The target is the catalytic domain of a lytic transglycosylase from Gammaproteobacteria, a family of enzymes that cut the sugar strands of the bacterial cell wall. The binder is a 67-residue helical miniprotein.

Target sequence: MAVFKSIGCNRFGVVIATLLCHGIPTSWAKDSIPANYRHIAAEHRLPADVLYSVAITESGQKLRSGKLRPWPWTLNVAGKALRYPTRLAAWRGLTEYLQQGVDLIDIGIMQVNWRYHREQLGSPWQALEPFHNTRTGARILKREHQKTGTWKTAIGHYHSPGSKPKQQERAQHYTQRVVKRMAQLRSE

Starting binder sequence: MKLSKEKEEMSAEFAFYGDMKLSKELNDIIDDYFINGGKVTPKTLKKIKKLVKEYPELKEKLKILLS

Co-folded model of the target and the binder:
Amino acid sequence: MAVFKSIGCNRFGVVIATLLCHGIPTSWAKDSIPANYRHIAAEHRLPADVLYSVAITESGQKLRSGKLRPWPWTLNVAGKALRYPTRLAAWRGLTEYLQQGVDLIDIGIMQVNWRYHREQLGSPWQALEPFHNTRTGARILKREHQKTGTWKTAIGHYHSPGSKPKQQERAQHYTQRVVKRMAQLRSE
Amino acid sequence: MKLSKEKEEMSAEFAFYGDMKLSKELNDIIDDYFINGGKVTPKTLKKIKKLVKEYPELKEKLKILLS
Repeated sequence: MAVFKSIGCNRFGVVIATLLCHGIPTSWAKDSIPANYRHIAAEHRLPADVLYSVAITESGQKLRSGKLRPWPWTLNVAGKALRYPTRLAAWRGLTEYLQQGVDLIDIGIMQVNWRYHREQLGSPWQALEPFHNTRTGARILKREHQKTGTWKTAIGHYHSPGSKPKQQERAQHYTQRVVKRMAQLRSE
Repeated sequence: MKLSKEKEEMSAEFAFYGDMKLSKELNDIIDDYFINGGKVTPKTLKKIKKLVKEYPELKEKLKILLS
């Protein structure tokens, strides 16, 4: 609504009826959580800082600006992170691995595993779609929270579900990484 | 084909730009650009012009593809 106000109206006889409301511009909070992550978190009743911190931990890429941002065109195959310049390139890489019988692949912003979540992910093209991938990860996180009762445990189980000591150690290390990201977001 | 870091970051930025409809239109433009070897075809240019008419703030971002 920019039609509303005119500053400095110079009408004869009305010279001082300046309505300038103040109309203080909404300054964007200096924020580290982009709006789409906040929206998806709200849809699934998650804390937005949990969702975004998991996304950064899973697919974070340092940009030329120095900022760290989730990179949606990311695969992980056998512990090796593969970053692609476009969705099409990532899709070609993903389908090539799947044609070779490799299905233990983490995909996209939230690094959702194809073997275990294939039905939710749909096609390889859909699995890379940023809203769908992020929503899928959000649903997995929510399910882990419902099972475990705390976000710290849910975060660890997102990465390393299971009760064996080695699995728990990996889950604890992952939780520490994510919580560190969450603390960094709060101090900004 | 090798891409400039600027164009790679644009691809990732457009992945979550605006709402789902706008993001999909931007990604279609980006995918077309890369499929065509880093060139803007007449059909892709038409998509760019239509989108910029609706969203003038995208003009400067999409100009990167034209250089």

All structures and binding effects described here are calculated; nothing has been measured at the bench.

In the starting model, the binder lies on the target mainly through its first two helices and the loop between them. Along helix 1, the binder's Lys5, Glu8, Glu9, Ala12 and Ala15 follow a strip of the target running through Leu63, Arg64, Trp71, Pro72, Trp73 and Pro85. In the loop, the binder's Phe16 sits among the target's Asn36, Tyr37, Ile40, Ile109, Pro130, Phe131 and Thr134. From helix 2, the binder's Met20, Phe34 and Ile35 meet the target's Phe131, Thr86 and Leu88. This design is the first running best.

### Mutant 1: E9K

The substitution E9K, in helix 1, brings a large predicted loss against the starting design. Glu9 rests on the target's Leu63, Arg64 and Trp71, forms a salt bridge with Arg64, and its side chain hydrogen-bonds to that residue's backbone. With Lys9, the model no longer settles on a placement. Putting a positive charge beside the target's Arg64 is a likely reason. The starting design remains the running best.

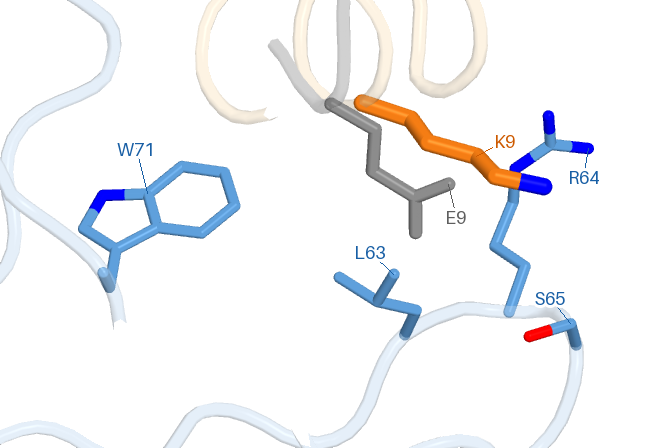
E9K, with the old side chain in gray, the new one in orange and the target's Leu63, Arg64, Ser65 and Trp71 in blue. Here and below, any dashes link polar atoms that lie close in one sampled model; the text counts only contacts that most of the models share.

### Mutant 2: K63I

K63I, in helix 4, is computed to be strongly favorable compared with the starting design. Neither Lys63 nor Ile63 keeps a steady contact with the target. Elsewhere, the binder's Ser11 gives up its hydrogen bond to the target's Trp73, and Ala15 its contact with Pro130. The listed contacts therefore don't account for the gain. The mutant carrying Ile63 becomes the running best.

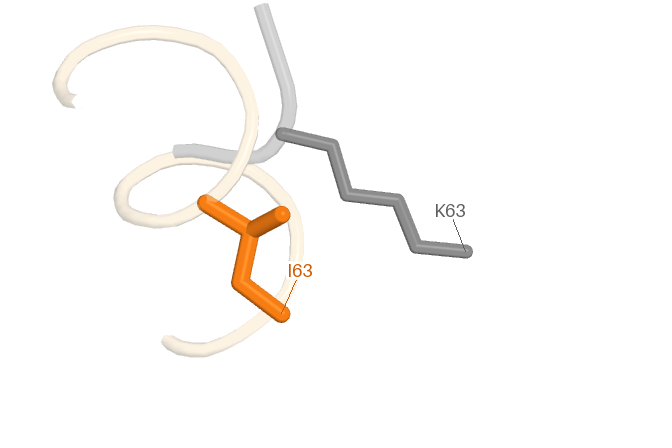
K63I, where no target residue lies close enough to be drawn.

### Mutant 3: D31V

Replacing Asp31 in helix 2 with valine, D31V, gives a large predicted loss. In the running best, Asp31 forms a salt bridge with the target's Arg87 and lies against Trp125. Once valine is there, the binder has no reliable modelled position. Valine carries no charge to pair with Arg87, which probably contributes. Asp31 is kept.

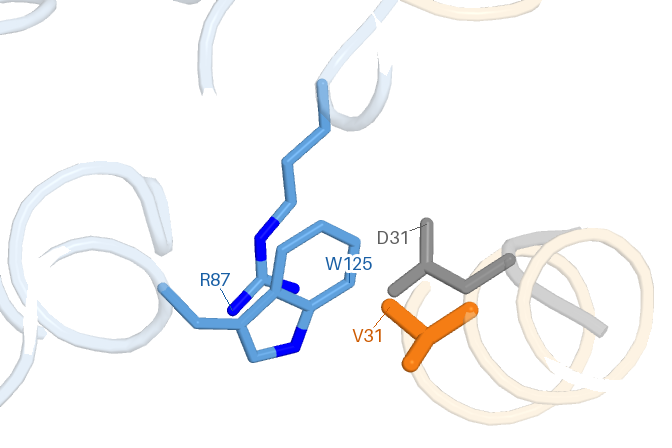
D31V beside the target's Arg87 and Trp125.

### Mutant 4: F16W

At the loop position 16, F16W is computed to be highly unfavorable. Phe16 contacts the target's Asn36, Tyr37, Ile40, Ile109, Pro130, Phe131 and Thr134, while its backbone hydrogen-bonds to Asn36. The mutant loses a dependable pose altogether. Tryptophan is also aromatic but larger, so the site may have little room to spare. The running best keeps Phe16.

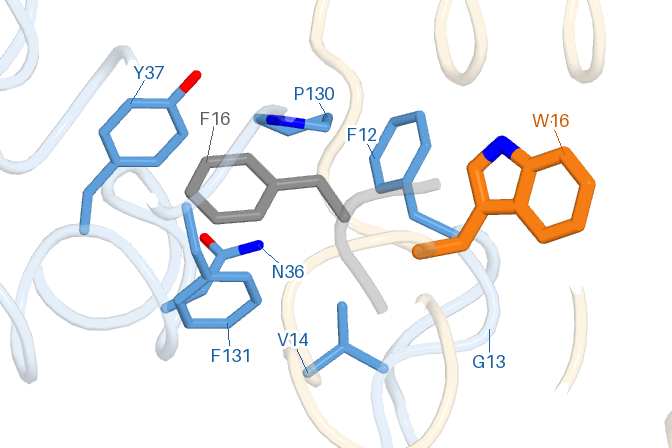
F16W near the target's Phe12, Gly13, Val14, Asn36, Tyr37, Pro130 and Phe131.

### Mutant 5: E13L

E13L, a substitution in helix 1, carries a large predicted loss relative to the running best. Glu13 has no lasting contact with the target, yet with Leu13 the modelled complex becomes uncertain. There is no lost partner to point to, and the contacts leave the result unexplained. Glu13 stays.

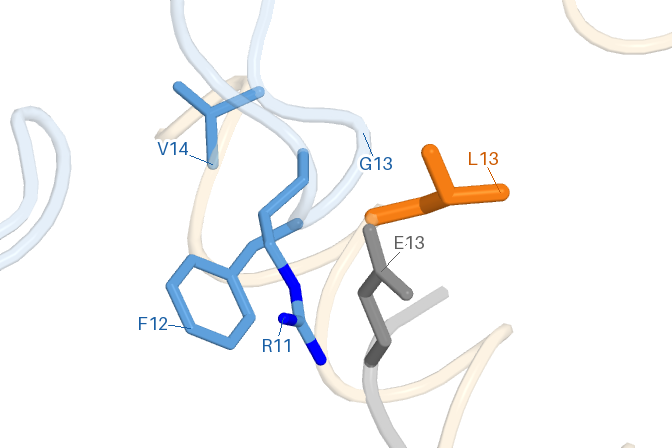
E13L near the target's Arg11, Phe12, Gly13 and Val14.

### Mutant 6: E13D

The same position now takes aspartate, E13D, and again a large loss is predicted. Like Glu13, Asp13 makes no steady contact with the target. The binder as a whole shifts, however, and its Ile35 comes away from the target's Leu88. Aspartate keeps the negative charge, so charge alone cannot be what matters here; the contacts don't show what does. The running best is unchanged.

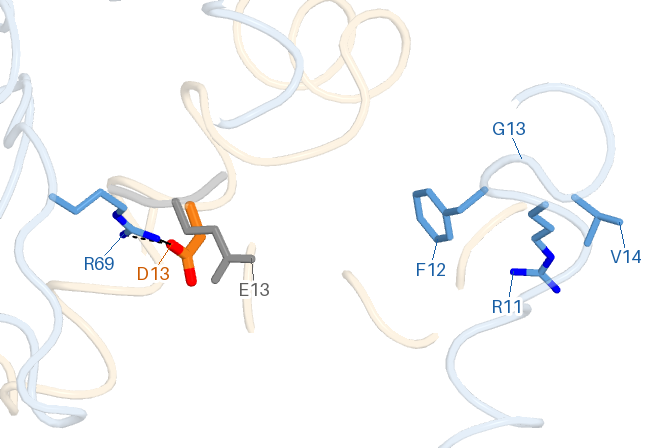
E13D near the target's Arg11, Phe12, Gly13, Val14 and Arg69.

### Mutant 7: K5S

K5S, near the start of helix 1, is computed to be unfavorable, though less severely than the mutants before it that lost ground. Lys5 lies along the target's Arg64; Ser5 leaves only a faint contact there, plausibly because it is much shorter. Farther away, the binder's Met20 loses Arg135, and Asp31 loses both its salt bridge with Arg87 and its contact with Trp125. Ala15 regains Pro130. Lys5 is retained.

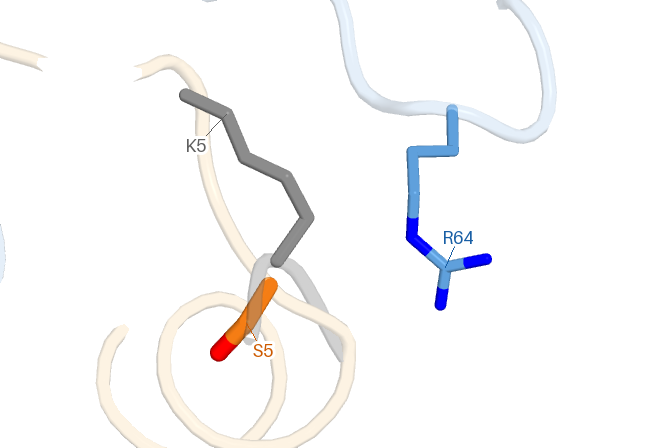
K5S beside the target's Arg64.

### Mutant 8: L3A

In the loop before helix 1, L3A produces a large predicted loss. Leu3 has only a marginal contact with the target's Thr86 in the running best, but the alanine mutant has no trustworthy placement. Alanine offers less greasy surface, which may matter, although so slight a contact hardly explains so large an effect. The running best still carries Leu3.

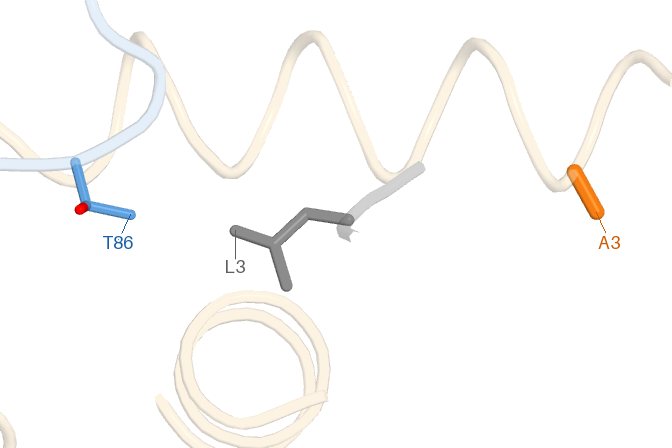
L3A beside the target's Thr86.

### Mutant 9: N27Y

N27Y, in helix 2, is computed to be strongly unfavorable. Asn27 hydrogen-bonds to the target's Glu129. With Tyr27, that contact can no longer be read, because the modelled pose is unreliable. The bulk of the tyrosine ring may be hard to accommodate beside Glu129. Asn27 remains in the running best.

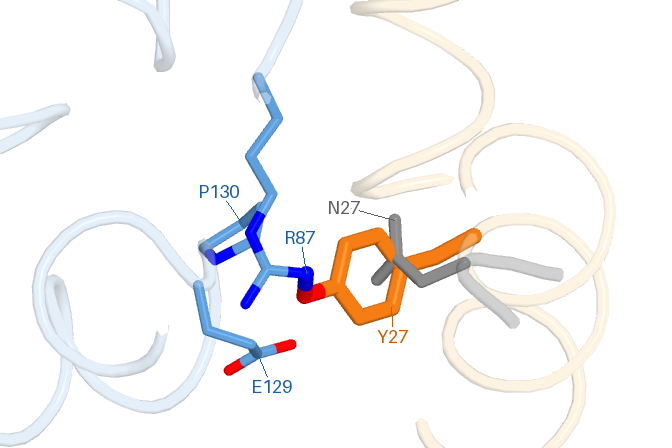
N27Y near the target's Arg87, Glu129 and Pro130.

### Mutant 10: E6F

For E6F, in helix 1, the model predicts a large loss. Glu6 lies against the target's Arg64, whose positive charge suits an acidic neighbor. Phenylalanine removes that negative charge, a plausible cause, and the binder's position becomes undefined. Glu6 is kept in the running best.

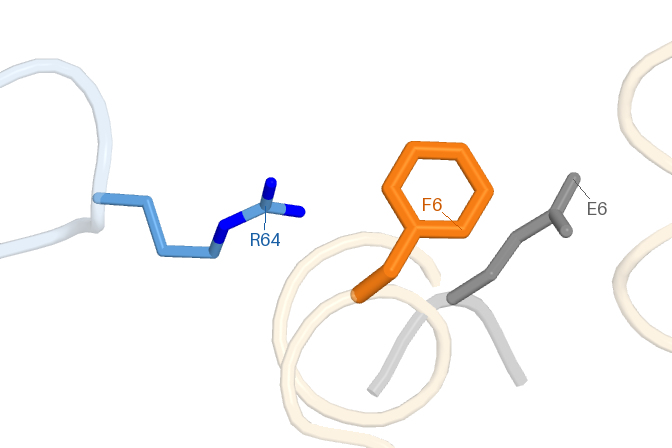
E6F beside the target's Arg64.

### Mutant 11: E9R

Position 9 is revisited with arginine, E9R, and the predicted loss is large once more. Glu9 touches the target's Leu63, Arg64 and Trp71, with both a salt bridge and a side-chain hydrogen bond to the backbone at Arg64. Arg9 leaves no confident arrangement. As with lysine, a positive charge facing the target's Arg64 is the likely problem. Glu9 stays in place.

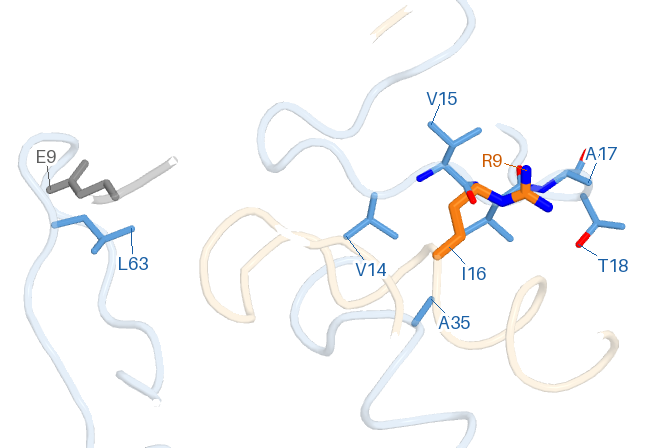
E9R near the target's Val14, Val15, Ile16, Ala17, Thr18, Ala35 and Leu63.

### Mutant 12: F16E

F16E puts a charged side chain in the loop and is computed to be highly unfavorable. The Phe16 it replaces is surrounded by the target's Tyr37, Ile40, Ile109, Pro130 and Phe131, along with Asn36 and Thr134. The mutant no longer has a well-defined pose. Glutamate's charge is probably a poor match for such a largely greasy setting. The running best does not change.

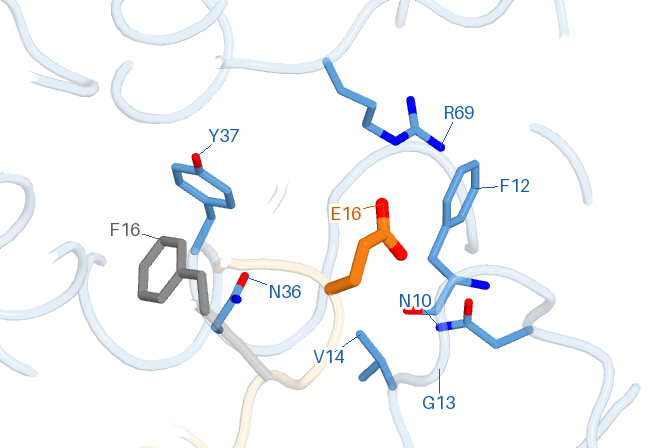
F16E near the target's Asn10, Phe12, Gly13, Val14, Asn36, Tyr37 and Arg69.

### Mutant 13: A12W

A12W swaps one of the smallest side chains in helix 1 for the largest, and a large loss is predicted. Ala12 fits against the target's Trp71 and Pro72. With Trp12, the model cannot place the binder with any certainty. The added bulk probably has no room where the helix lies close to the target. Ala12 is retained.

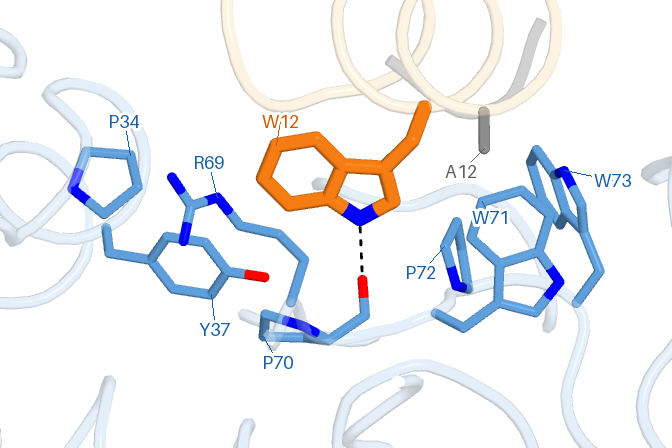
A12W near the target's Pro34, Tyr37, Arg69, Pro70, Trp71, Pro72 and Trp73.

### Mutant 14: F16S

Serine takes its turn at position 16: F16S, another large predicted loss. Phe16 fills out contacts with seven target residues, from Asn36 and Tyr37 to Phe131 and Thr134. The serine mutant yields no dependable complex. Serine is small and polar, so it likely cannot replace the ring's greasy surface. Phe16 remains.

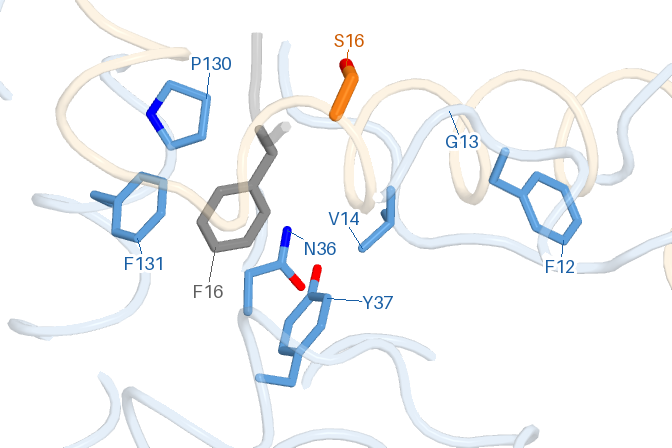
F16S near the target's Phe12, Gly13, Val14, Asn36, Tyr37, Pro130 and Phe131.

### Mutant 15: F34M

F34M, in helix 2, shows a plain predicted loss. Both Phe34 and Met34 rest on the target's Thr86, so the local contact survives. The changes lie elsewhere: the binder's Met20 leaves Arg135, Asp31 loses its salt bridge with Arg87, and Ile35 leaves Leu88. Methionine lacks the aromatic ring, but the contacts don't show how that would lead to these losses. The running best keeps Phe34.

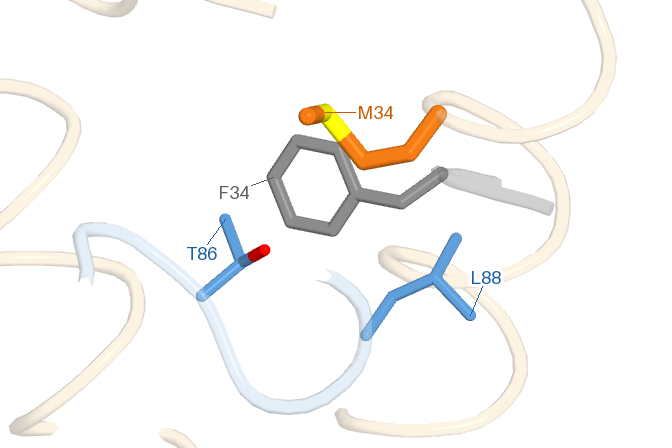
F34M near the target's Thr86 and Leu88.

### Mutant 16: E8K

E8K reverses the charge at position 8 in helix 1 and delivers a predicted gain. In the running best, Glu8 touches the target's Pro85; Lys8 reaches both Pro85 and Trp71. The binder's Ser11 also gains hydrogen bonds to Trp73 and to the backbone of Pro85. Lysine's long, partly greasy chain may suit this surface better. The mutant with Lys8 and Ile63 becomes the running best.

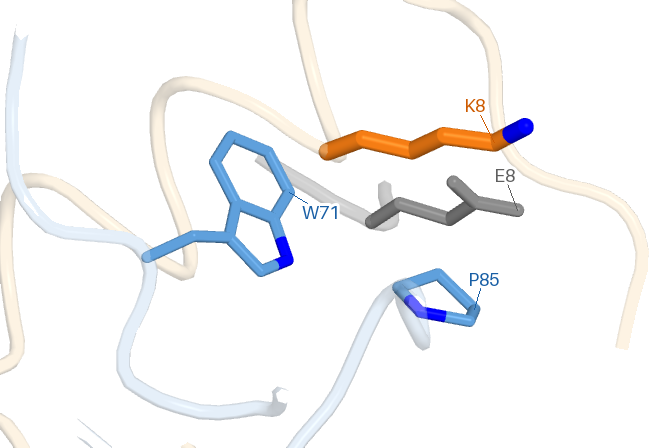
E8K beside the target's Trp71 and Pro85.

### Mutant 17: N27Q

N27Q, in helix 2, is computed to be favorable. Asn27 now only grazes the target's Glu129 and Pro130, whereas Gln27 lies against Glu129 and hydrogen-bonds to it. Glutamine keeps the same amide group on a longer chain, which probably helps it reach. The gain comes despite losses in helix 1: the binder's Ser11 drops both hydrogen bonds, and Ala15 leaves Pro72. This mutant is carried forward.

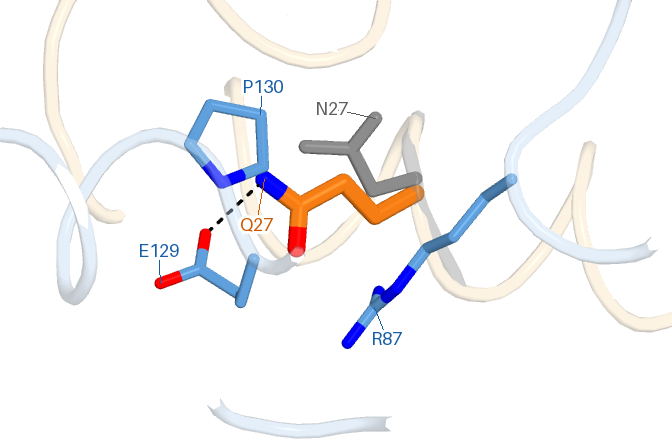
N27Q near the target's Arg87, Glu129 and Pro130.

### The final design

The overall best carries E8K, N27Q and K63I, and its predicted gain over the starting design is large.

Final binder sequence: MKLSKEKKEMSAEFAFYGDMKLSKELQDIIDDYFINGGKVTPKTLKKIKKLVKEYPELKEKLIILLS

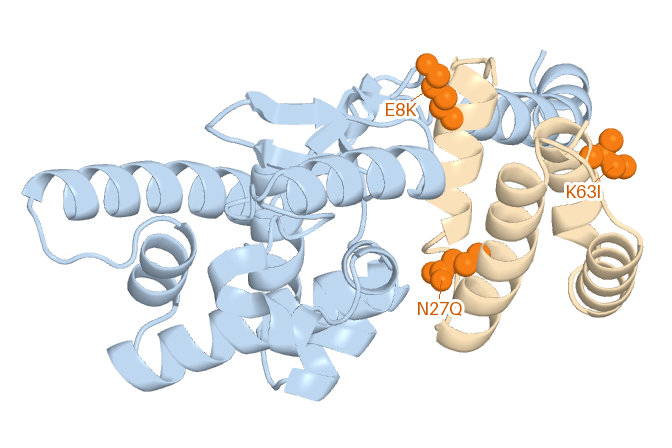
The whole final complex, with the target in pale blue, the binder in pale orange and the side chains that differ from the start as orange spheres.

### What this target wants from a binder

The predictions favor a phenylalanine at position 16, set among the target's Asn36, Tyr37, Ile40, Ile109, Pro130 and Phe131. Larger, charged and small polar replacements all fare far worse.

Around the target's Arg64, they favor acidic side chains at positions 6 and 9 and a long one at position 5. Lysine or arginine at 9 is best avoided. Position 8, facing Trp71 and Pro85, does better with lysine than glutamate, so a positive charge is not unwelcome all along helix 1. Position 12 favors a small residue; tryptophan there is predicted to be very costly.

On helix 2, aspartate at 31 suits the target's Arg87, and glutamine at 27 suits Glu129 better than asparagine or tyrosine. Phenylalanine is preferred to methionine at 34, near Thr86.

Some preferences lack a clear contact to explain them: leucine at 3, glutamate at 13 and isoleucine at 63. They are a reminder that a residue with little or no contact with the target can still change the prediction greatly.